The target is adenylate kinase from Bacillales.

Target sequence: MLYVIGGASRGGKTTAAKRLATEAEISYFSLDYLMMGIANGIPELGVYPTEGDLKTALRMWPIVDPLMTAMVENGIDYTIEGVQLVPRFVAEFERKHAGMVRSCFLGVAELDVEESAETMKRYSAQTENDGLAELDGSELIVELKRIKTDSIRIKEECAAYRLAYYESSADFHKAIDSAIAYLLRKS

Starting binder sequence: GLKITVYIDADKIAVYSEDNGLEVDADDATVEIEVEEEEDDDNVNLIVTITIKQGDDEETFEFTIPEDDPRGTFFIEDEENGNQFLFVFAEIDQ

Here is the predicted structure of the unmutated complex.
């Protein structure tokens, strides 16, 4: 079974993938490393992490599709996670590989941007490994709005293409629990 | 029917639907939505023009979507001003 976990940045994809690895012994691969490998190793492919998640996802799909196809054909349990997964393309991939793929998306479409920014500023010293904690106040608001916008897009696309979407802005751990239960369903 | 939702910087600014028309939620913005049909051989497309005016700034966006499957999302980032536009096209019950 290939497990596919898409969604916006900060939505819980990596947390869900890590739990699949520890609780179900399903190895995972982050598309962030593939993105960085392409961007630094083959820059002429035009994958630039600073140009936004959707542009990057569209440019990477000709590589990601055959990568995921090889994993399906290998017939072992594996997880792919990343912001670089477009819901429409994932839905098409699931149909093409019926019964061999399970996907879900995680996002923060209901994020309260101002409240989240205040909370992050108040506790910034406790979250030193968080890239958002390094942004100034206005840059943080812009970035949180971008993450929320991406989450809204992903949520609407998941609804349109009948893919599972889990909202993690209110109860992060409950959203992850629901996503894990969905992915590991006996069917 | 066709539903169009407009977001700017993650805020819902306007909703258009065939049943309710255009509703604008922003106090300082105007939104105009024009929908036209275009036939190309056996295909019918919707040409959607969305004009957003905020103060002295005016931006026009044009989308071509299939009439038989109008579902889509379009993310446009204004590199000069940093505004993030999201346009969500959906179909309301047949």
């Amino acid at each position: 079974m290939l497990y596919v976990i898409g969604g916006a940045s900060r939505g819980g994809k990596t947390t869900a993938a890590k739990r699949l690895a520890t609780e179900a012994e399903i190895s995972y691969f982050s598309l962030d490393y593939l993105m960085m490998g392409i961007a630094n190793g083959i820059p002429e492919l035009g994958v630039y992490p600073t140009e936004g998640d959707l542009k990057t996802a569209l440019r990477m799909w000709p590589i990601v599709d055959p990568l995921m196809t090889a994993m399906v054909e290998n017939g072992i349990d594996y997880t792919i996670e990343g912001v670089q997964l477009v819901p429409r393309f994932v839905a098409e991939f699931e149909r093409k590989h019926a019964g061999m793929v399970r996907s879900c998306f995680l996002g923060v479409a209901e994020l309260d941007v101002e409240e989240s920014a205040e909370t992050m500023k108040r506790y910034s010293a406790q979250t030193e490994n968080d890239g958002l904690a390094e942004l100034d106040g206005s840059e943080l608001i812009v970035e949180l709005k971008r993450i929320k916008t991406d989450s809204i897009r992903i949520k609407e696309e998941c609804a349109a293409y009948r893919l599972a979407y889990y909202e993690s802005s209110a109860d992060f751990h409950k959203a992850i629990d629901s996503a894990i239960a969905y992915l590991l369903r006996k069917s | 029917g066709l539903k169009i939702t407009v977001y700017i910087d993650a805020d819902k600014i306007a909703v258009y639907s065939e049943d309710n028309g255009l509703e604008v939620d922003a106090d300082d913005a105007t939104v105009e939505i024009e929908v036209e049909e275009e036939e190309d051989d056996d295909n019918v497309n919707l040409i959607v023009t969305i004009t957003i005016k905020q103060g002295d700034d005016e931006e026009t966006f044009e989308f071509t979507i299939p009439e038989d499957d109008p579902r889509g999302t379009f993310f446009i980032e204004d590199e000069e001003n940093g505004n993030q536009f999201l346009f969500v096209f959906a179909e309301i019950d047949q």

None of the binders described here has been made or assayed, and all structures and binding effects are predictions.

## Step 1: Positions 71, 73, 84 and 86

The binder receives R to E at position 71, T to G at 73, Q to F at 84 and L to V at 86. Originally, R71 hydrogen-bonds to the backbone of target A160, T73 hydrogen-bonds to target E157, Q84 touches target R146, and L86 rests against target T149, I152 and R153.

The variant is predicted to bind far less avidly than the starting design. It has no reliably modelled placement on the target. Lost hydrogen bonds and smaller side chains may both contribute, but their effects cannot be separated.

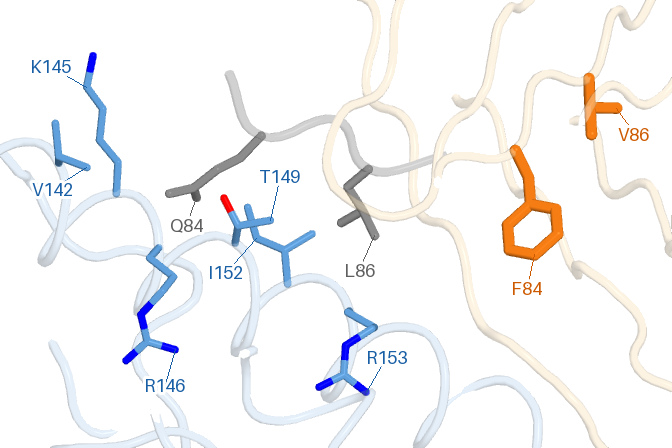
Q to F at 84 and L to V at 86, overlaid on the earlier pose near target R146, T149, I152 and R153, with old side chains gray, new ones orange and target residues blue. In every panel, a dashed line is a polar contact in that particular model; the text counts only contacts that most of the models share.

## Step 2: Positions 10, 71, 73 and 75

The replacements are A to L at position 10, R to Y at 71, T to V at 73 and F to L at 75. The binder's A10, in a loop, touches target K148 and hydrogen-bonds through its backbone to target T149, which binder F75 also contacts.

In silico, this combination should lower affinity sharply. No dependable complex emerges, perhaps because leucine crowds the loop or valine cannot hydrogen-bond as T73 does.

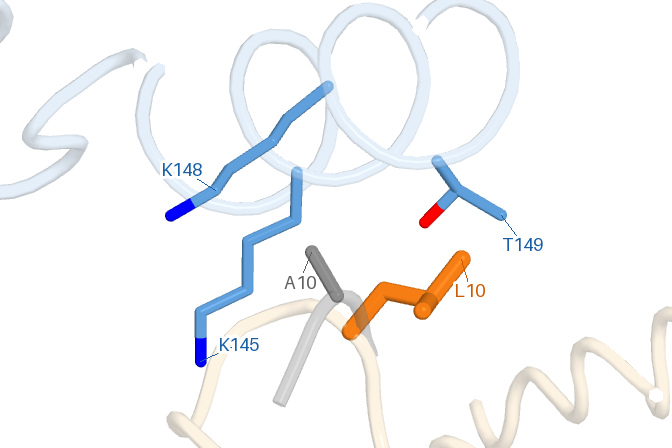
A to L at 10, overlaid on the earlier pose beside target K145, K148 and T149.

## Step 3: Positions 10, 71, 86 and 88

This step combines A to R at position 10, R to E at 71, L to I at 86 and V to A at 88. The binder's V88 shares a strand with L86 and lies against target E156.

The short version is much worse predicted binding, with no settled arrangement of the two proteins. Arginine near target K145 and K148 could be repelled, and alanine offers less surface than valine, although neither is tested alone.

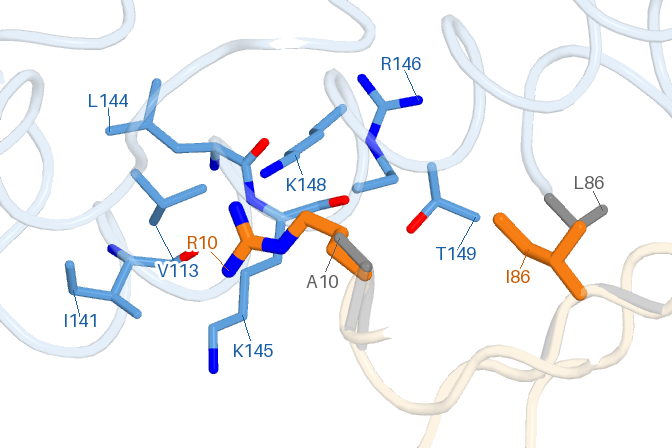
A to R at 10 and L to I at 86, overlaid on the earlier pose near target K145, R146, K148 and T149.

## Step 4: Position 73

The only replacement is T to I at position 73. On the binder's seventh strand, T73 touches target R153 and E157 and hydrogen-bonds to the latter.

Binding is expected to decrease greatly relative to the starting design. The variant cannot be placed with confidence, which suggests that in this sequence the added nonpolar bulk does not compensate for the missing hydroxyl.

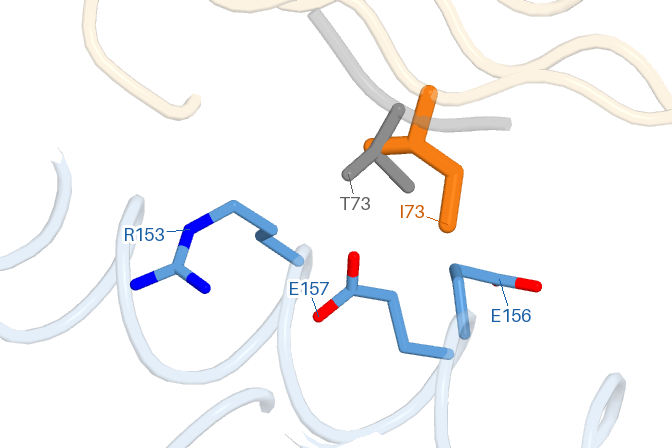
T to I at 73, with target R153, E156 and E157.

## Step 5: Positions 10, 71, 75 and 86

The binder takes A to K at position 10, R to F at 71, F to T at 75 and L to E at 86. Between them, the old residues reach from target K148 and T149 to A160 and Y161.

These replacements produce much weaker predicted binding and no trustworthy pose. Lysine beside the target's lysines and a charge against target I152 are both plausible causes. The starting design remains the working design.

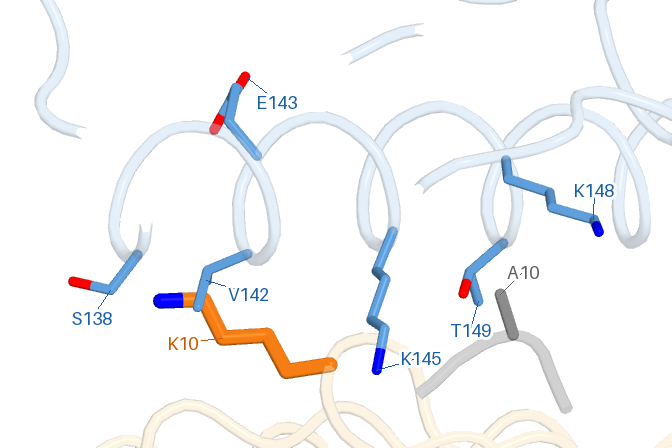
A to K at 10, overlaid on the earlier pose near target K145, K148 and T149.

## Step 6: Position 75

Here the replacement is F to H at position 75, where the binder's phenyl ring lies against target T149.

The variant is predicted to bind more avidly and becomes the working design. H75 keeps the T149 contact and adds a hydrogen bond to target D150, while binder D9 now touches target K145. Histidine probably suits this polar patch because it combines a flat ring with hydrogen-bonding nitrogens.

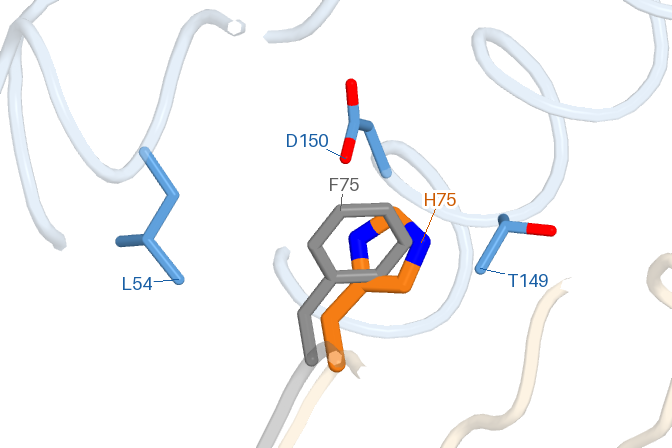
F to H at 75, with target L54, T149 and D150.

## Step 7: Position 77

The replacement E to K at position 77 alters a binder residue that forms a salt bridge with target R146.

In silico, it should lower affinity, and the working design keeps E77. K77 makes no lasting contact with the target, presumably because the charge reversal turns attraction to the arginine into repulsion.

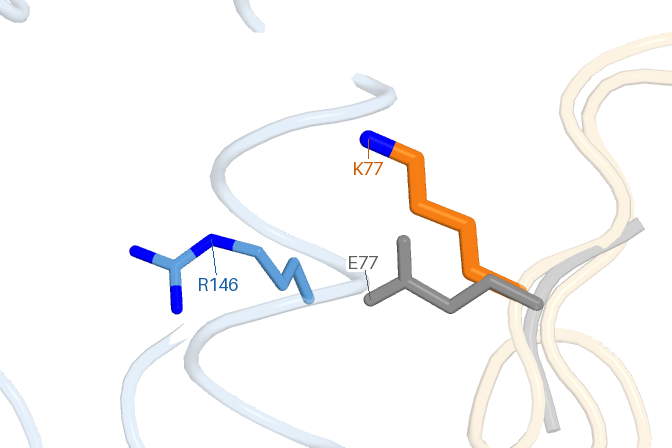
E to K at 77, with target R146.

## Step 8: Positions 4, 9, 20 and 83

The replacements are I to V at position 4, D to N at 9, N to D at 20 and N to D at 83. Of these binder residues, only D9 consistently touches the target, at K145.

In short, predicted binding is better, and all four enter the working design. N9 still meets K145, and binder Y7 gains a hydrogen bond to target E156. Binder H75 now rests against target D150 without hydrogen-bonding to it. A small shift in the binder's seating may be responsible, but no single replacement can be credited.

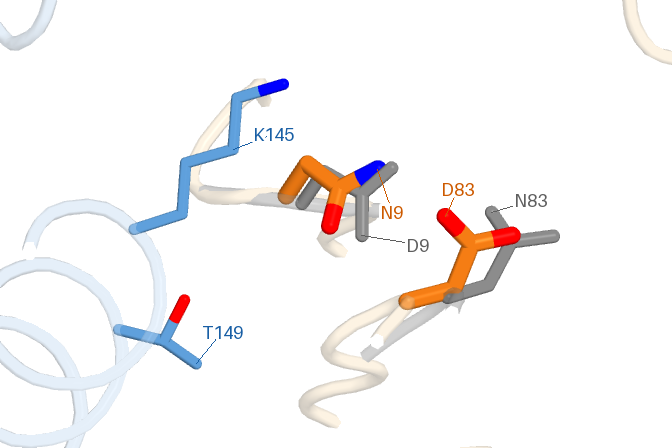
D to N at 9 and N to D at 83, with target K145 and T149.

## Step 9: Position 29

This step makes A to I at position 29, a binder loop residue with no persistent target contact.

Binding is expected to fall far below that of the working design, and the modelled placement becomes unreliable. The contacts do not explain this, though a bulky branched residue might disturb the binder's own fold.

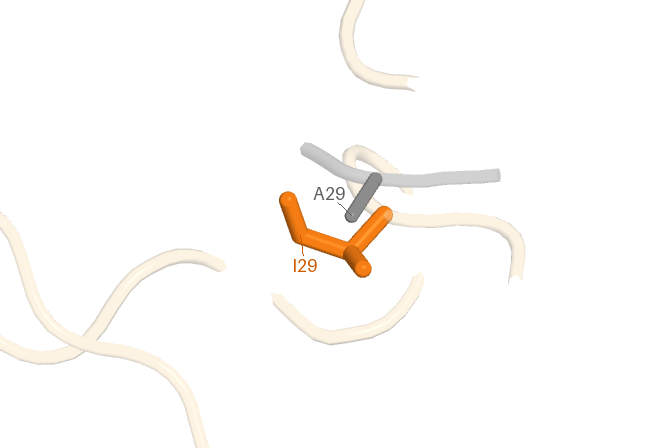
A to I at 29, overlaid on the earlier pose, with no target residue close enough to be drawn.

## Step 10: Position 73

T to I at position 73 is now applied to the current working design, in which T73 still touches target R153 and hydrogen-bonds to target E157.

The result is weaker predicted binding, so threonine stays. I73 lies against target E156 and E157, and binder H75 reaches target L54 and hydrogen-bonds to target R153. However, binder N9 leaves target K145, and the hydrogen bonds from binder Y7, R71 and position 73 disappear. These losses apparently outweigh the gains.

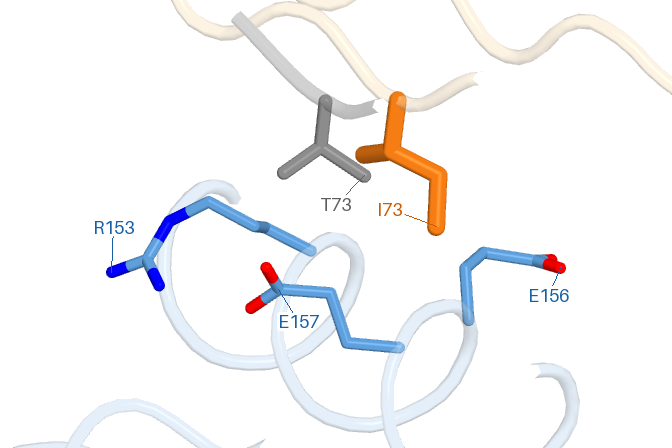
T to I at 73, beside target R153, E156 and E157.

## Step 11: Positions 8 and 73

This step pairs I to L at position 8 with T to I at 73. The binder's I8, on the first strand, has no regular target contact, while T73 retains its hydrogen bond to target E157.

The variant is predicted to bind more avidly than the working design, and both replacements are carried forward. The contacts change much as in step 10: I73 meets target E156 and E157, H75 hydrogen-bonds to target R153, and the same interactions are lost. L8 is the only sequence difference from that variant, so it accounts for the reversal when I73 is present. It makes no stable target contact and may act by adjusting the binder's internal packing.

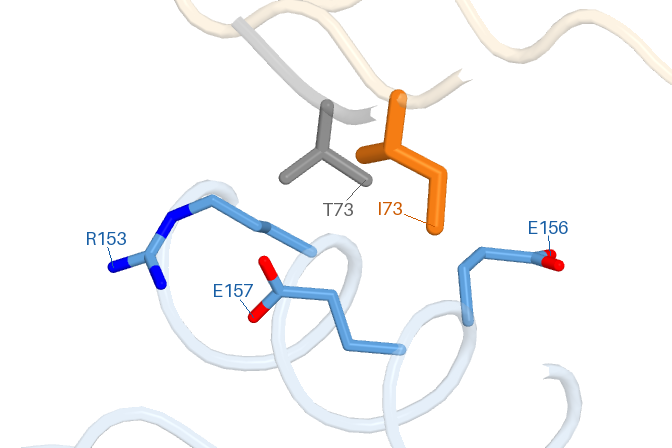
T to I at 73 in the paired variant, with target R153, E156 and E157.

## Step 12: Positions 10, 11, 75 and 77

The replacements are A to Q at position 10, D to Y at 11, H to W at 75 and E to W at 77. Binder A10 sits against target K148 and T149, D11 grazes target K145, H75 bonds to target R153, and E77 pairs with target R146.

In silico, affinity should drop steeply, and no credible complex forms. Every new side chain is larger and the salt bridge is removed, so crowding and lost attraction may act together.

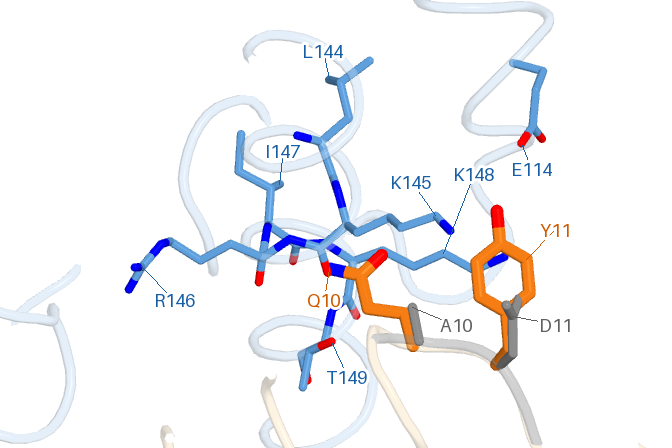
A to Q at 10 and D to Y at 11, overlaid on the earlier pose near target K145, K148 and T149.

## Step 13: Positions 73, 79, 84 and 88

The binder receives I to G at position 73, E to L at 79, Q to F at 84 and V to I at 88. Its I73 and V88 both touch target E156, E79 brushes target K55, and Q84 meets target R146 and T149.

The short version is much worse expected binding, with an uncertain pose. Glycine removes a contacting side chain and may loosen the strand, but the other replacements could matter as much.

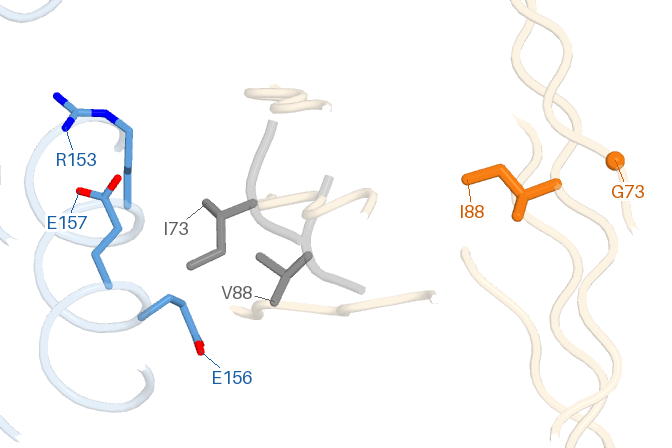
I to G at 73 and V to I at 88, overlaid on the earlier pose near target R153, E156 and E157.

## Step 14: Position 75

The replacement is H to V at position 75. The binder's histidine touches target T149 and R153 and hydrogen-bonds to the arginine.

Binding is expected to decrease greatly relative to the working design. V75 only skims R153, and although binder I73 now reaches that residue, binder Q84 loses target T149. Valine probably lacks both the reach of a ring and the polarity of histidine.

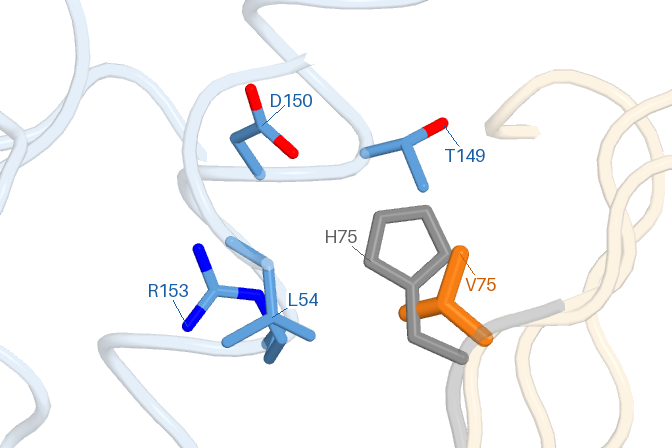
H to V at 75, with target L54, T149, D150 and R153.

## Step 15: Position 73

This step makes I to K at position 73, where the binder's isoleucine lies against target E156 and E157.

It produces far weaker predicted binding and no convincing placement. Despite the nearby glutamates, a long, flexible cation may fit less well than a compact branched residue, and target R153 could repel it.

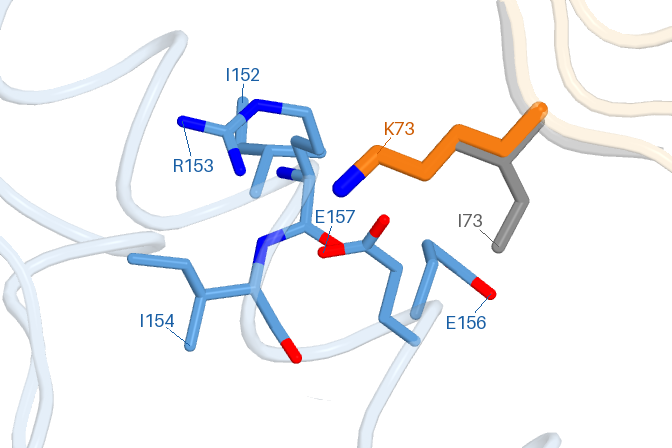
I to K at 73, overlaid on the earlier pose near target R153, E156 and E157.

## Step 16: Position 88

The replacement is V to T at position 88, on the binder's eighth strand, where valine rests against target E156.

The variant is predicted to bind much less avidly than the working design. T88 makes only marginal contact with E156. The two side chains are similar in shape, so the nonpolar methyl that threonine exchanges for a hydroxyl appears to matter.

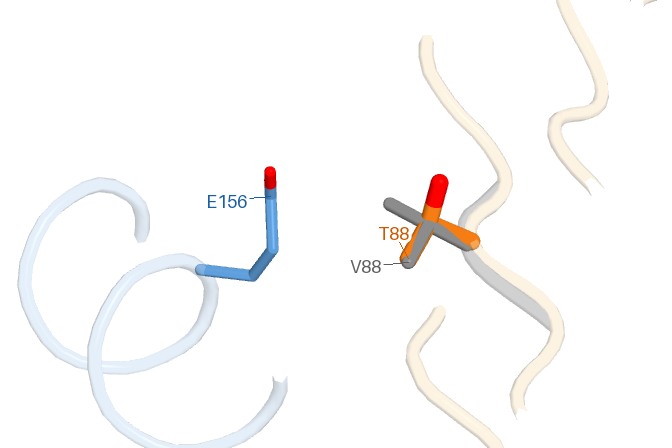
V to T at 88, with target E156.

## Final design and target preferences

The best design is that of step 11, which has a confidently modelled interface and is predicted to bind far better than the start. It carries V4, L8, N9, D20, I73, H75 and D83.

Final binder sequence: GLKVTVYLNADKIAVYSEDDGLEVDADDATVEIEVEEEEDDDNVNLIVTITIKQGDDEETFEFTIPEDDPRGIFHIEDEENGDQFLFVFAEIDQ

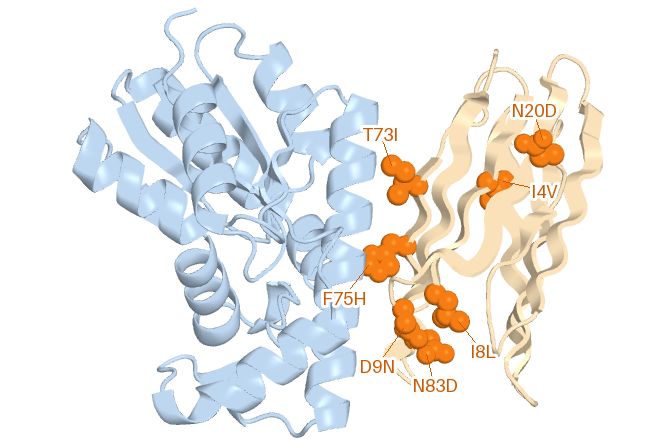
The final complex, with the target pale blue, the binder pale orange and side chains that differ from the start as orange spheres.

The predictions favor a binder that lays its strands against the target's helical surface from R146 to E157. At binder position 75 they favor histidine, which covers target T149 and hydrogen-bonds to R153, and at 77 an acidic partner for target R146. Near target E156 they favor compact nonpolar residues: valine at 88, and isoleucine at 73 provided that leucine occupies position 8.

Binder Y7 and L86 cover target I152, Q84 meets target R146 and T149, and the small A10 hydrogen-bonds through its backbone to target T149. These are reasonable to retain, although none is varied alone. The predictions argue against lysine at 73 or 77, valine at 75, threonine at 88 and, even away from the interface, isoleucine at 29. Every variant that replaces four interface residues at once is also predicted to bind far worse.